Target, an HPt domain-containing protein from Saccharomycetales: MSTDTKQETLENSELINWVIFSELLLMDEDEEGFAQSLITTFVEQALGIFKEMDELLSKSSEKNDANLTKLSNLGHYLKGSAAALGLHKIQEECERIQNYGAKISDGFEQSEAAKNVQDWFDCCANALTEAKKYFKESGNLLSDYFDEDFFATSDEPDAEKDTEEPEEAKPEAQS

Starting design, a 63-residue minibinder: RRRRRRRLRRRMRRVRQKIRDFFPTQERRFRQGDAGGEEDIDEAVAEIQAALRATRIAMRRAR

Co-folded model of the target and the binder:
């Protein structure tokens, strides 16, 4: 498979902002693996953030303004990390989480109908499902591009099982 | 191996380091709950993107 074909696949993908990502690839010119190291770092951070969001969205977690603000802050943080790498679909869903955590609607029917705190948590849960889906798709796309499994050393999110449970073996210690 | 390429490589190393430092810096600020976190990450992202763009332009001129 030629490098031109792999690049065309990445360039044409809606998952990646090619303008930003291509500029990042230029930084590899005299330091092999730079972009890959950033992707590895992002994957680790994203998986950790997703688990924190899952915990806040779990049935055992209180659904109050303080925890909704925590979701907003987690969304804002991951949005910035995704933006830095040009992962614009993940960035978009994280922005939705940021906004819903701040009780800001965005034209989607669910958010326009939100009335109480639980409704905003439900909006965040649906956006998190989409963020996890795009995270998996983006990671697979980049893994194919670099011939490297970016999920090999981490737990992969289950997009179909999204915001359900806090961890079964996840450490309680802060990360 | 020209001196112009040496200056470009040094600039690239500085930009790469800035990008590397972004991730742990923002994580530390987020985890420590520093007061000014909201706008700072947006500004840091914009600075990285501008630095990447400026470097791409410099690379095209050095060719």
């Amino acid at each position: 498979m030629s490098t031109d074909t792999k690049q065309e696949t990445l360039e044409n993908s809606e998952l990646i902002n090619w303008v930003i990502f291509s500029e990042l690839l230029l930084m590899d010119e005299d330091e092999e693996g730079f972009a890959q190291s950033l992707i590895t770092t992002f994957v680790e951070q994203a998986l950790g953030i997703f688990k924190e969001m899952d915990e806040l969205l779990s049935k055992s977690s209180e659904k109050n303004d303080a925890n909704l603000t925590k979701l907003s802050n987690l969304g804002h943080y991951l949005k910035g990390s995704a933006a830095a790498l040009g992962l614009h679909k993940i960035q978009e869903e994280c922005e939705r989480i940021q906004n819903y955590g701040a009780k800001i609607s965005d034209g989607f029917e669910q958010s326009e109908a939100a009335k109480n705190v639980q409704d905003w948590f439900d909006c965040c849960a649906n956006a998190l499902t989409e963020a996890k889906k795009y995270f998996k798709e983006s990671g697979n796309l980049l893994s194919d591009y670099f011939d490297e499994d970016f999920f090999a050393t981490s737990d992969e999110p289950d997009a179909e099982k999204d915001t359900e449970e806090p961890e079964e073996a996840k450490p309680e210690a802060q990360s | 191996r020209r001196r112009r390429r040496r200056r470009l490589r040094r600039r690239m190393r500085r930009v790469r380091q800035k990008i590397r430092d972004f991730f742990p810096t923002q994580e530390r600020r987020f985890r420590q709950g520093d007061a000014g976190g909201e706008e700072d990450i947006d500004e840091a992202v914009a600075e990285i993107q501008a630095a990447l763009r400026a470097t791409r332009i410099a690379m095209r001129r050095a060719r």

The site is mostly helical. The binder's first helix runs from target Met27 and the acidic loop residues Asp30 and Glu31, past Phe34 and Leu38, to Tyr77. Its second helix returns along target His76, Gly80 and Ala83 toward Glu23 and Leu26.

All structures and effects described here come from computation, not from experiment. Each candidate carries mutations in the binder and is compared with the parent sequence, the best design up to that point.

Does R16A/E38P/M59Q do anything to binding?

Prediction: Yes, it weakens it. Binder Arg16, in the first helix, forms salt bridges with target Asp30 and Glu31 and a hydrogen bond to the Met27 backbone, whereas alanine keeps only the packing on target Phe34. In the second helix, Pro38 preserves the contacts with target His76, but Gln59 only grazes target Leu26, where methionine packed. Losing the arginine is a likely cause, though it is not tested alone.

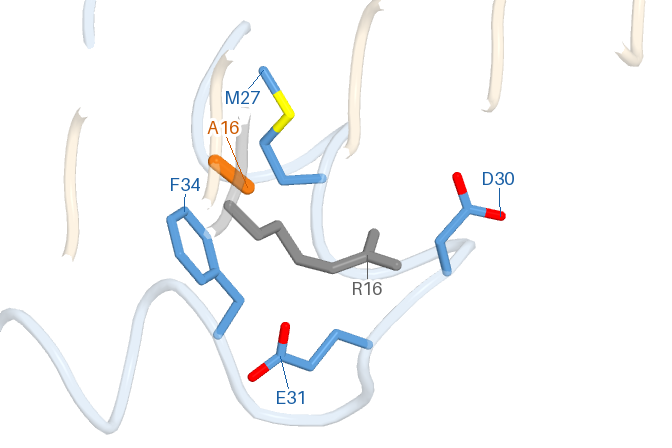
R16A beside target Met27, Asp30, Glu31 and Phe34, with the old side chain gray, the new one orange and target residues blue. In every panel, a dashed line is a polar contact in that particular model; the text goes by what most predictions agree on, which may be fewer bonds.

Is M12H/I41Q/R56K good or bad news for binding?

Prediction: Bad news, binding suffers. Binder His12 still rests on target Met27. Binder Gln41 gains hydrogen bonds to target His76 but gives up isoleucine's packing on Tyr77, and binder Lys56 lacks arginine's salt bridge to target Glu23. Either loss could contribute.

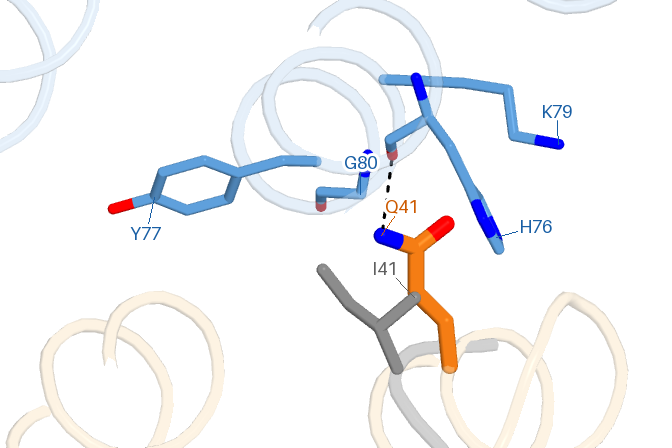
I41Q with target His76, Tyr77, Lys79 and Gly80.

What does V15M/F23H/R56H do to the interaction with the target?

Prediction: It loosens it greatly. The binder can no longer be placed reliably, so its new contacts are unknown. In the parent sequence, Val15 touches target Met27, Arg56 pairs with target Glu23, and Phe23 nestles among target Leu38, Thr41, Gln45, Ser81 and Leu85. A smaller, more polar ring may suit that partly hydrophobic patch poorly, but any of the three mutations could matter.

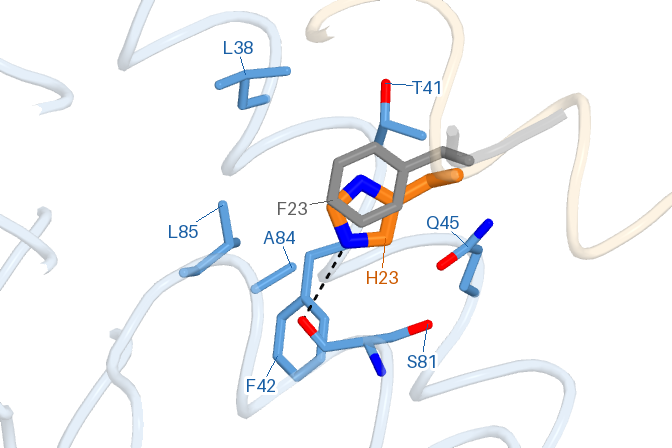
F23H with target Leu38, Thr41, Gln45, Ser81 and Leu85.

Would Q49H outcompete the parent sequence for the target?

Prediction: Yes, plausibly it would. Binder His49, midway along the second helix, keeps glutamine's hydrogen bond to the target Ala83 backbone and adds packing against target Ile20. The ring seems to supply a useful flat surface without sacrificing the polar contact. Q49H is carried forward.

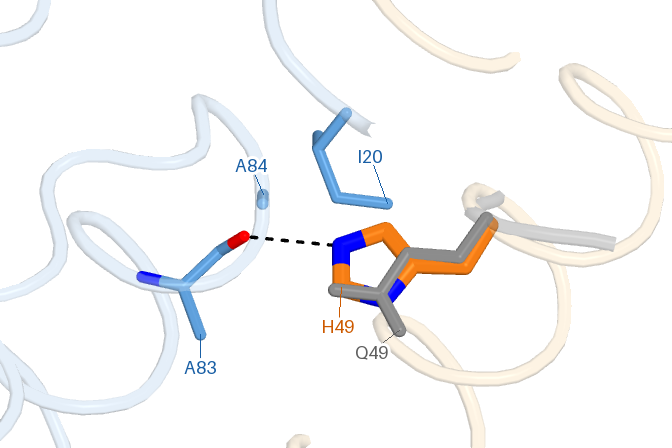
Q49H with target Ile20, Ala83 and Ala84.

What is the verdict on I41E?

Prediction: Unfavorable, with weaker binding. Binder Ile41 lies against target His76, Tyr77 and Gly80. Glutamate hydrogen-bonds to His76 and the Gly80 backbone but stops packing on both aromatic residues, and nearby contacts shift. The new bonds probably fail to repay the lost packing and the cost of drawing a charge out of water.

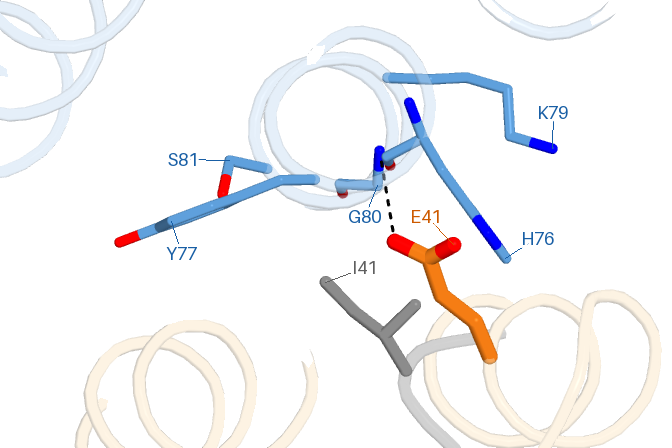
I41E with target His76, Tyr77 and Gly80.

Is the F30R candidate a stronger binder than the parent sequence?

Prediction: No, equivalent. Binder Phe30, late in the first helix, contacts target Asn73, Leu74 and Tyr77. Arginine keeps the last two, reaches target Ile49 and forms a salt bridge with target Glu52. Its long chain and charged tip appear to make up for the ring, and the parent sequence stays.

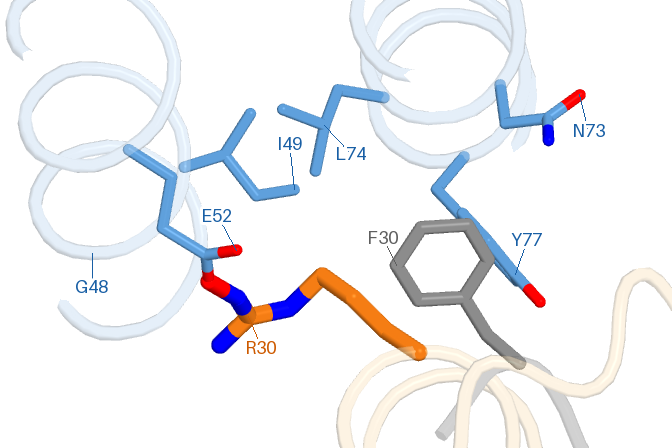
F30R with target Ile49, Glu52, Asn73, Leu74 and Tyr77.

Does M12L change binding at all?

Prediction: Not really, it is neutral. Leucine at this first-helix position covers target Met27 as methionine does and also touches target Glu29. One medium-sized hydrophobic side chain seems as good as the other, and the mutation is not kept.

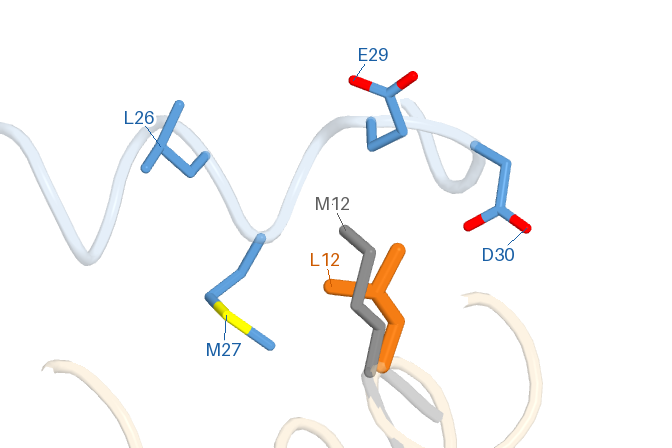
M12L with target Leu26, Met27, Glu29 and Asp30.

Is F23N good or bad news for binding?

Prediction: Bad news, binding suffers severely. Binder Asn23 packs only on target Gln45, abandoning the phenyl ring's contacts with target Leu38, Thr41, Ser81 and Leu85. This single mutation suggests that Phe23 is a hydrophobic anchor that a small polar side chain cannot replace, which also fits the candidate containing F23H.

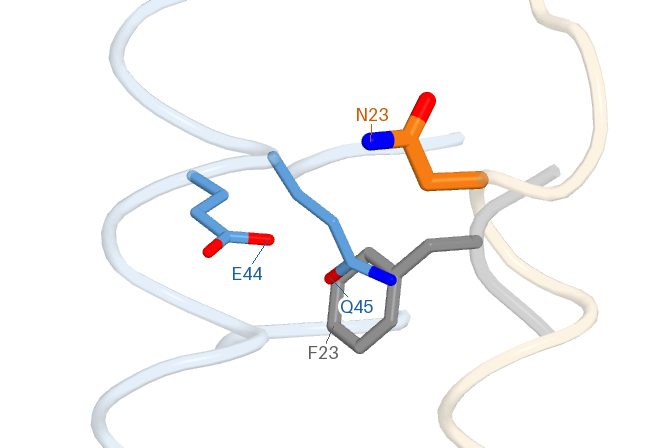
F23N with target Glu44 and Gln45, the old binder overlaid on the new pose.

What does E38G do to the interaction?

Prediction: Nothing notable, the interaction holds. In the current parent sequence, Glu38 near the start of the second helix only brushes target His76, and glycine does likewise. The side chain apparently contributes little, and removing it brings no gain to carry forward.

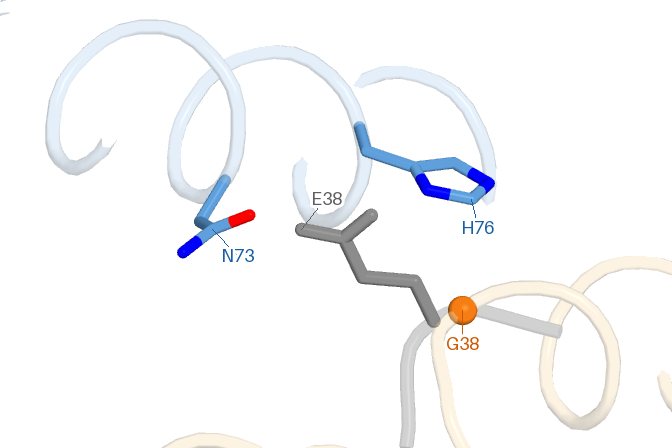
E38G with target Asn73 and His76.

Would R16K/E27R/I41W outcompete the parent sequence?

Prediction: No, plausibly it would lose. Binder Lys16 reproduces arginine's contacts, salt bridges included, and position 27 remains marginal despite its reversed charge. Binder Trp41 holds on to target His76 and Tyr77 but not Gly80, while binder Phe22 loses target Ser81. These small changes do not clearly explain the result.

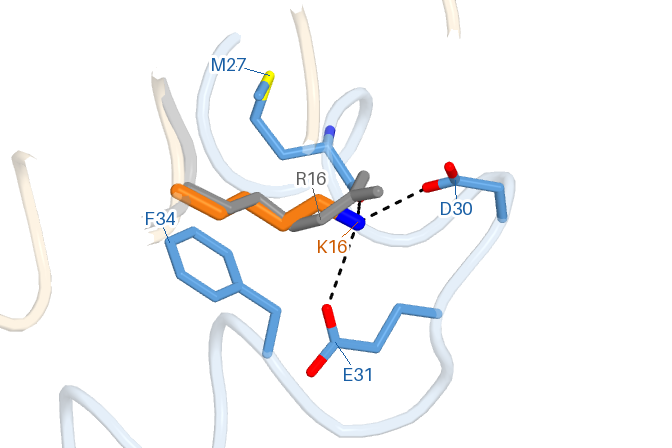
R16K with target Met27, Asp30, Glu31 and Phe34.

What is the verdict on I19V/F22Y/R31I?

Prediction: Neutral, with binding about unchanged. All three lie in the first helix. Val19 still reaches target Phe34 and Leu38, and Tyr22 keeps a ring on target Ser81 while trading Ala84 for Gly80. Binder Ile31 forfeits arginine's salt bridge with target Glu52, which looks dispensable in this combination. None is kept.

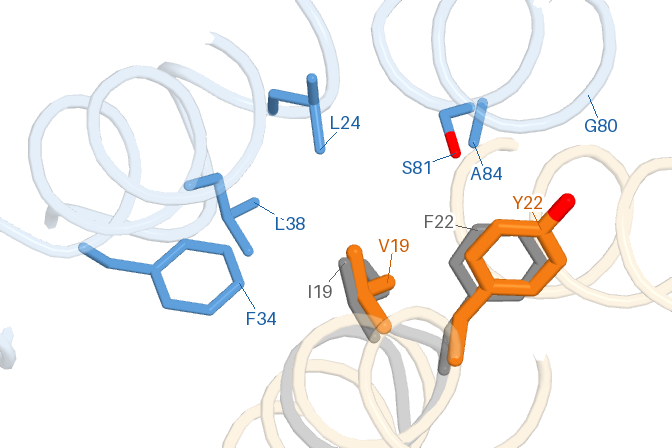
I19V/F22Y with target Phe34, Leu38, Gly80, Ser81 and Ala84.

Is the R56K candidate a stronger binder than the parent sequence?

Prediction: No, equivalent. Lysine still lies along target Glu23 and Leu26, and losing the salt bridge to Glu23 has no evident cost. This suggests that the earlier decline with M12H/I41Q/R56K owes more to its other mutations, although the parent sequence has since changed. Binder Arg56 stays.

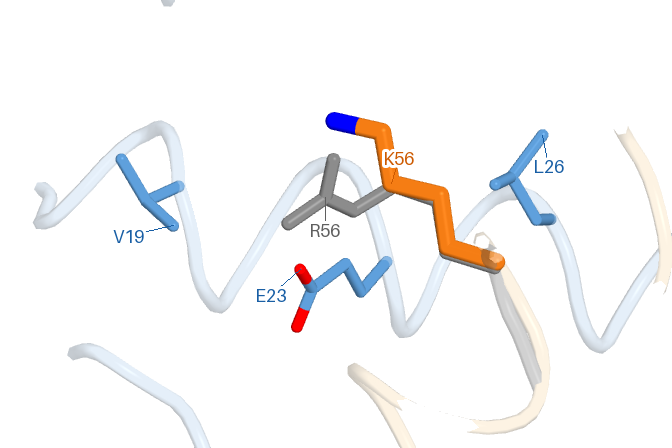
R56K with target Val19, Glu23 and Leu26.

Does L52Y do anything to binding?

Prediction: Yes, it weakens it. Binder Leu52, in the second helix, fits against target Glu23, Leu24 and Met27. Tyrosine gains target Ile20 and a hydrogen bond to the Ala84 backbone but leaves Met27. Contacts elsewhere also disappear, including the salt bridge from binder Arg16 to target Asp30, so the larger ring may nudge the binder out of place.

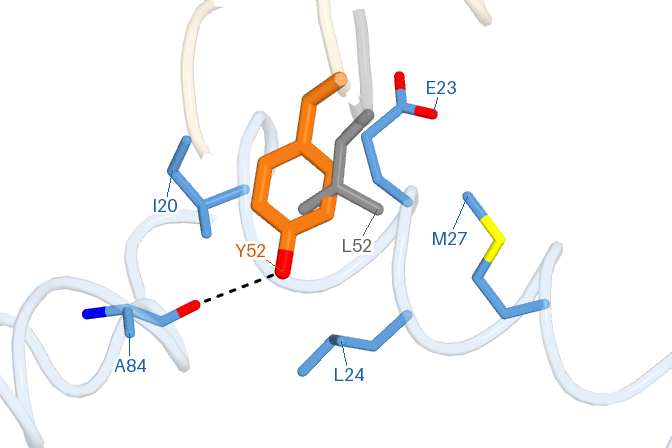
L52Y with target Ile20, Glu23, Leu24, Met27 and Ala84.

Is F22L good or bad news for binding?

Prediction: Bad news, binding suffers. Binder Phe22 rests on target Ser81 and Ala84, which leucine hardly reaches. Binder Phe30 also loses target Asn73 and Leu74, though some new contacts form elsewhere. Since tyrosine is tolerated here in combination, this surface of small residues seems to prefer a broad aromatic ring.

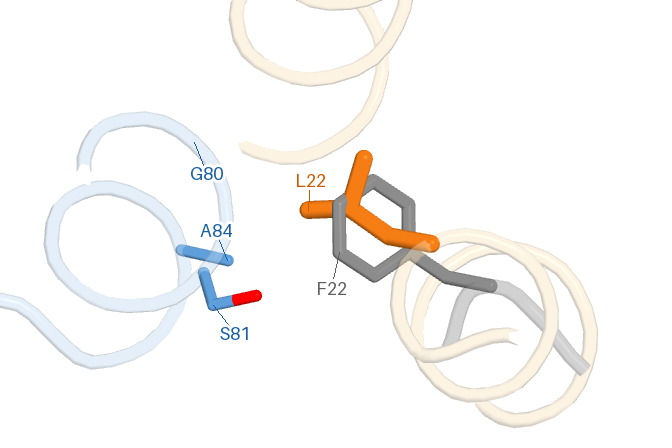
F22L with target Gly80, Ser81 and Ala84.

What does F30W/M59Y/R60E do to the interaction?

Prediction: It tightens it. Binder Trp30 retains target Leu74 and Tyr77, spreads onto Gln45, Gly48, Ile49 and Glu52, and hydrogen-bonds to that glutamate. Binder Tyr59 keeps target Leu26 and adds packing and a hydrogen bond with Glu29. Binder Gln26 also gains hydrogen bonds to target Ser81 and the Tyr77 backbone, while position 60 makes no lasting contact before or after.

Both new rings offer a wide surface and a hydrogen-bond donor beside a target glutamate. That plausibly explains the gain, but their shares cannot be separated. All three mutations are carried forward.

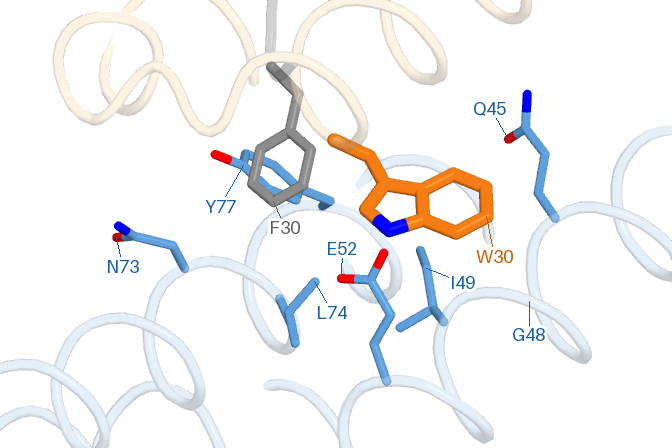
F30W with target Gln45, Gly48, Ile49, Glu52, Leu74 and Tyr77.

Would G37A outcompete the parent sequence?

Prediction: Plausibly not, as they look evenly matched. At the start of the binder's second helix, neither glycine nor alanine makes a persistent contact with the target. Glycine stays.

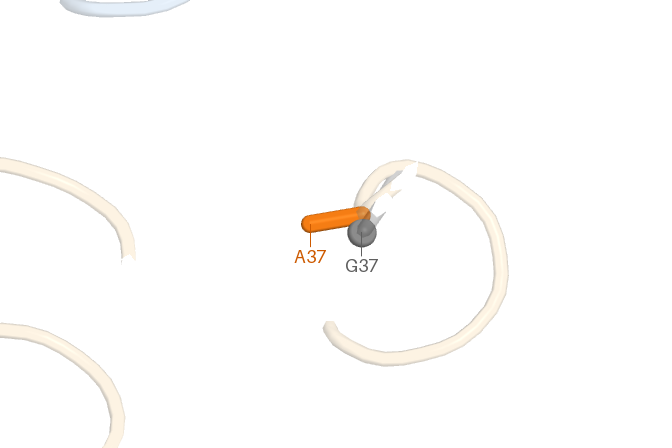
G37A, with no target residue near enough to draw.

What is the verdict on P24A/R29F/R31K?

Prediction: Neutral, with binding about unchanged. First-helix positions 24 and 31 have no stable target contact in either design. Binder Phe29 packs on target Tyr77 as arginine does, but the backbone hydrogen bond is lost. Small shifts elsewhere, including a new salt bridge from binder Asp42 to target Lys79, may compensate. The parent sequence stands.

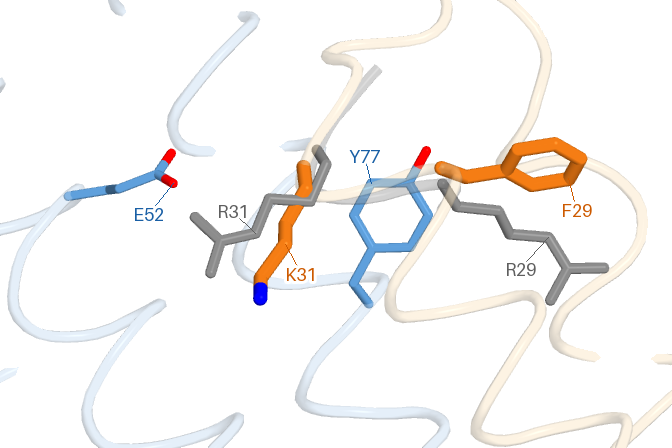
R29F/R31K with target Glu52 and Tyr77.

The best design overall carries F30W/Q49H/M59Y/R60E. Its interface is modeled with confidence, and it is predicted to bind better than the starting design.

Final sequence: RRRRRRRLRRRMRRVRQKIRDFFPTQERRWRQGDAGGEEDIDEAVAEIHAALRATRIAYERAR

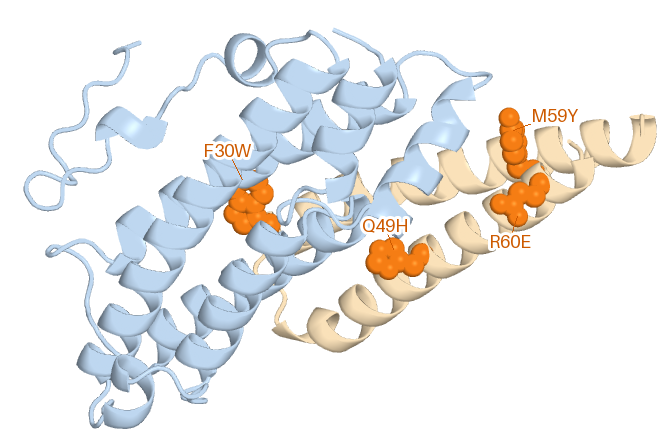
The final complex, with the target pale blue, the binder pale orange and side chains that differ from the start as orange spheres.

Against this target, the predictions favor an aromatic core on the binder's first helix: Phe23 against target Leu38 and Leu85, and a ring at position 22 over target Gly80 and Ser81. On the second helix they favor aliphatic packing, with Ile41 against target His76 and Tyr77 and Leu52 against target Leu24 and Met27. A long, positive side chain at binder position 16 probably suits the target's acidic loop, although that evidence comes only from combined mutations.

The predicted gains come from side chains that both pack and hydrogen-bond. Binder His49 does so at target Ile20 and Ala83, and binder Trp30 and Tyr59, introduced together with Glu60, do so at target Glu52 and Glu29. Binder positions 12, 37, 38 and 56 tolerate the single mutations tried. The predictions argue against leucine at binder position 22, glutamate at 41, tyrosine at 52 and, most strongly, a small polar residue at 23.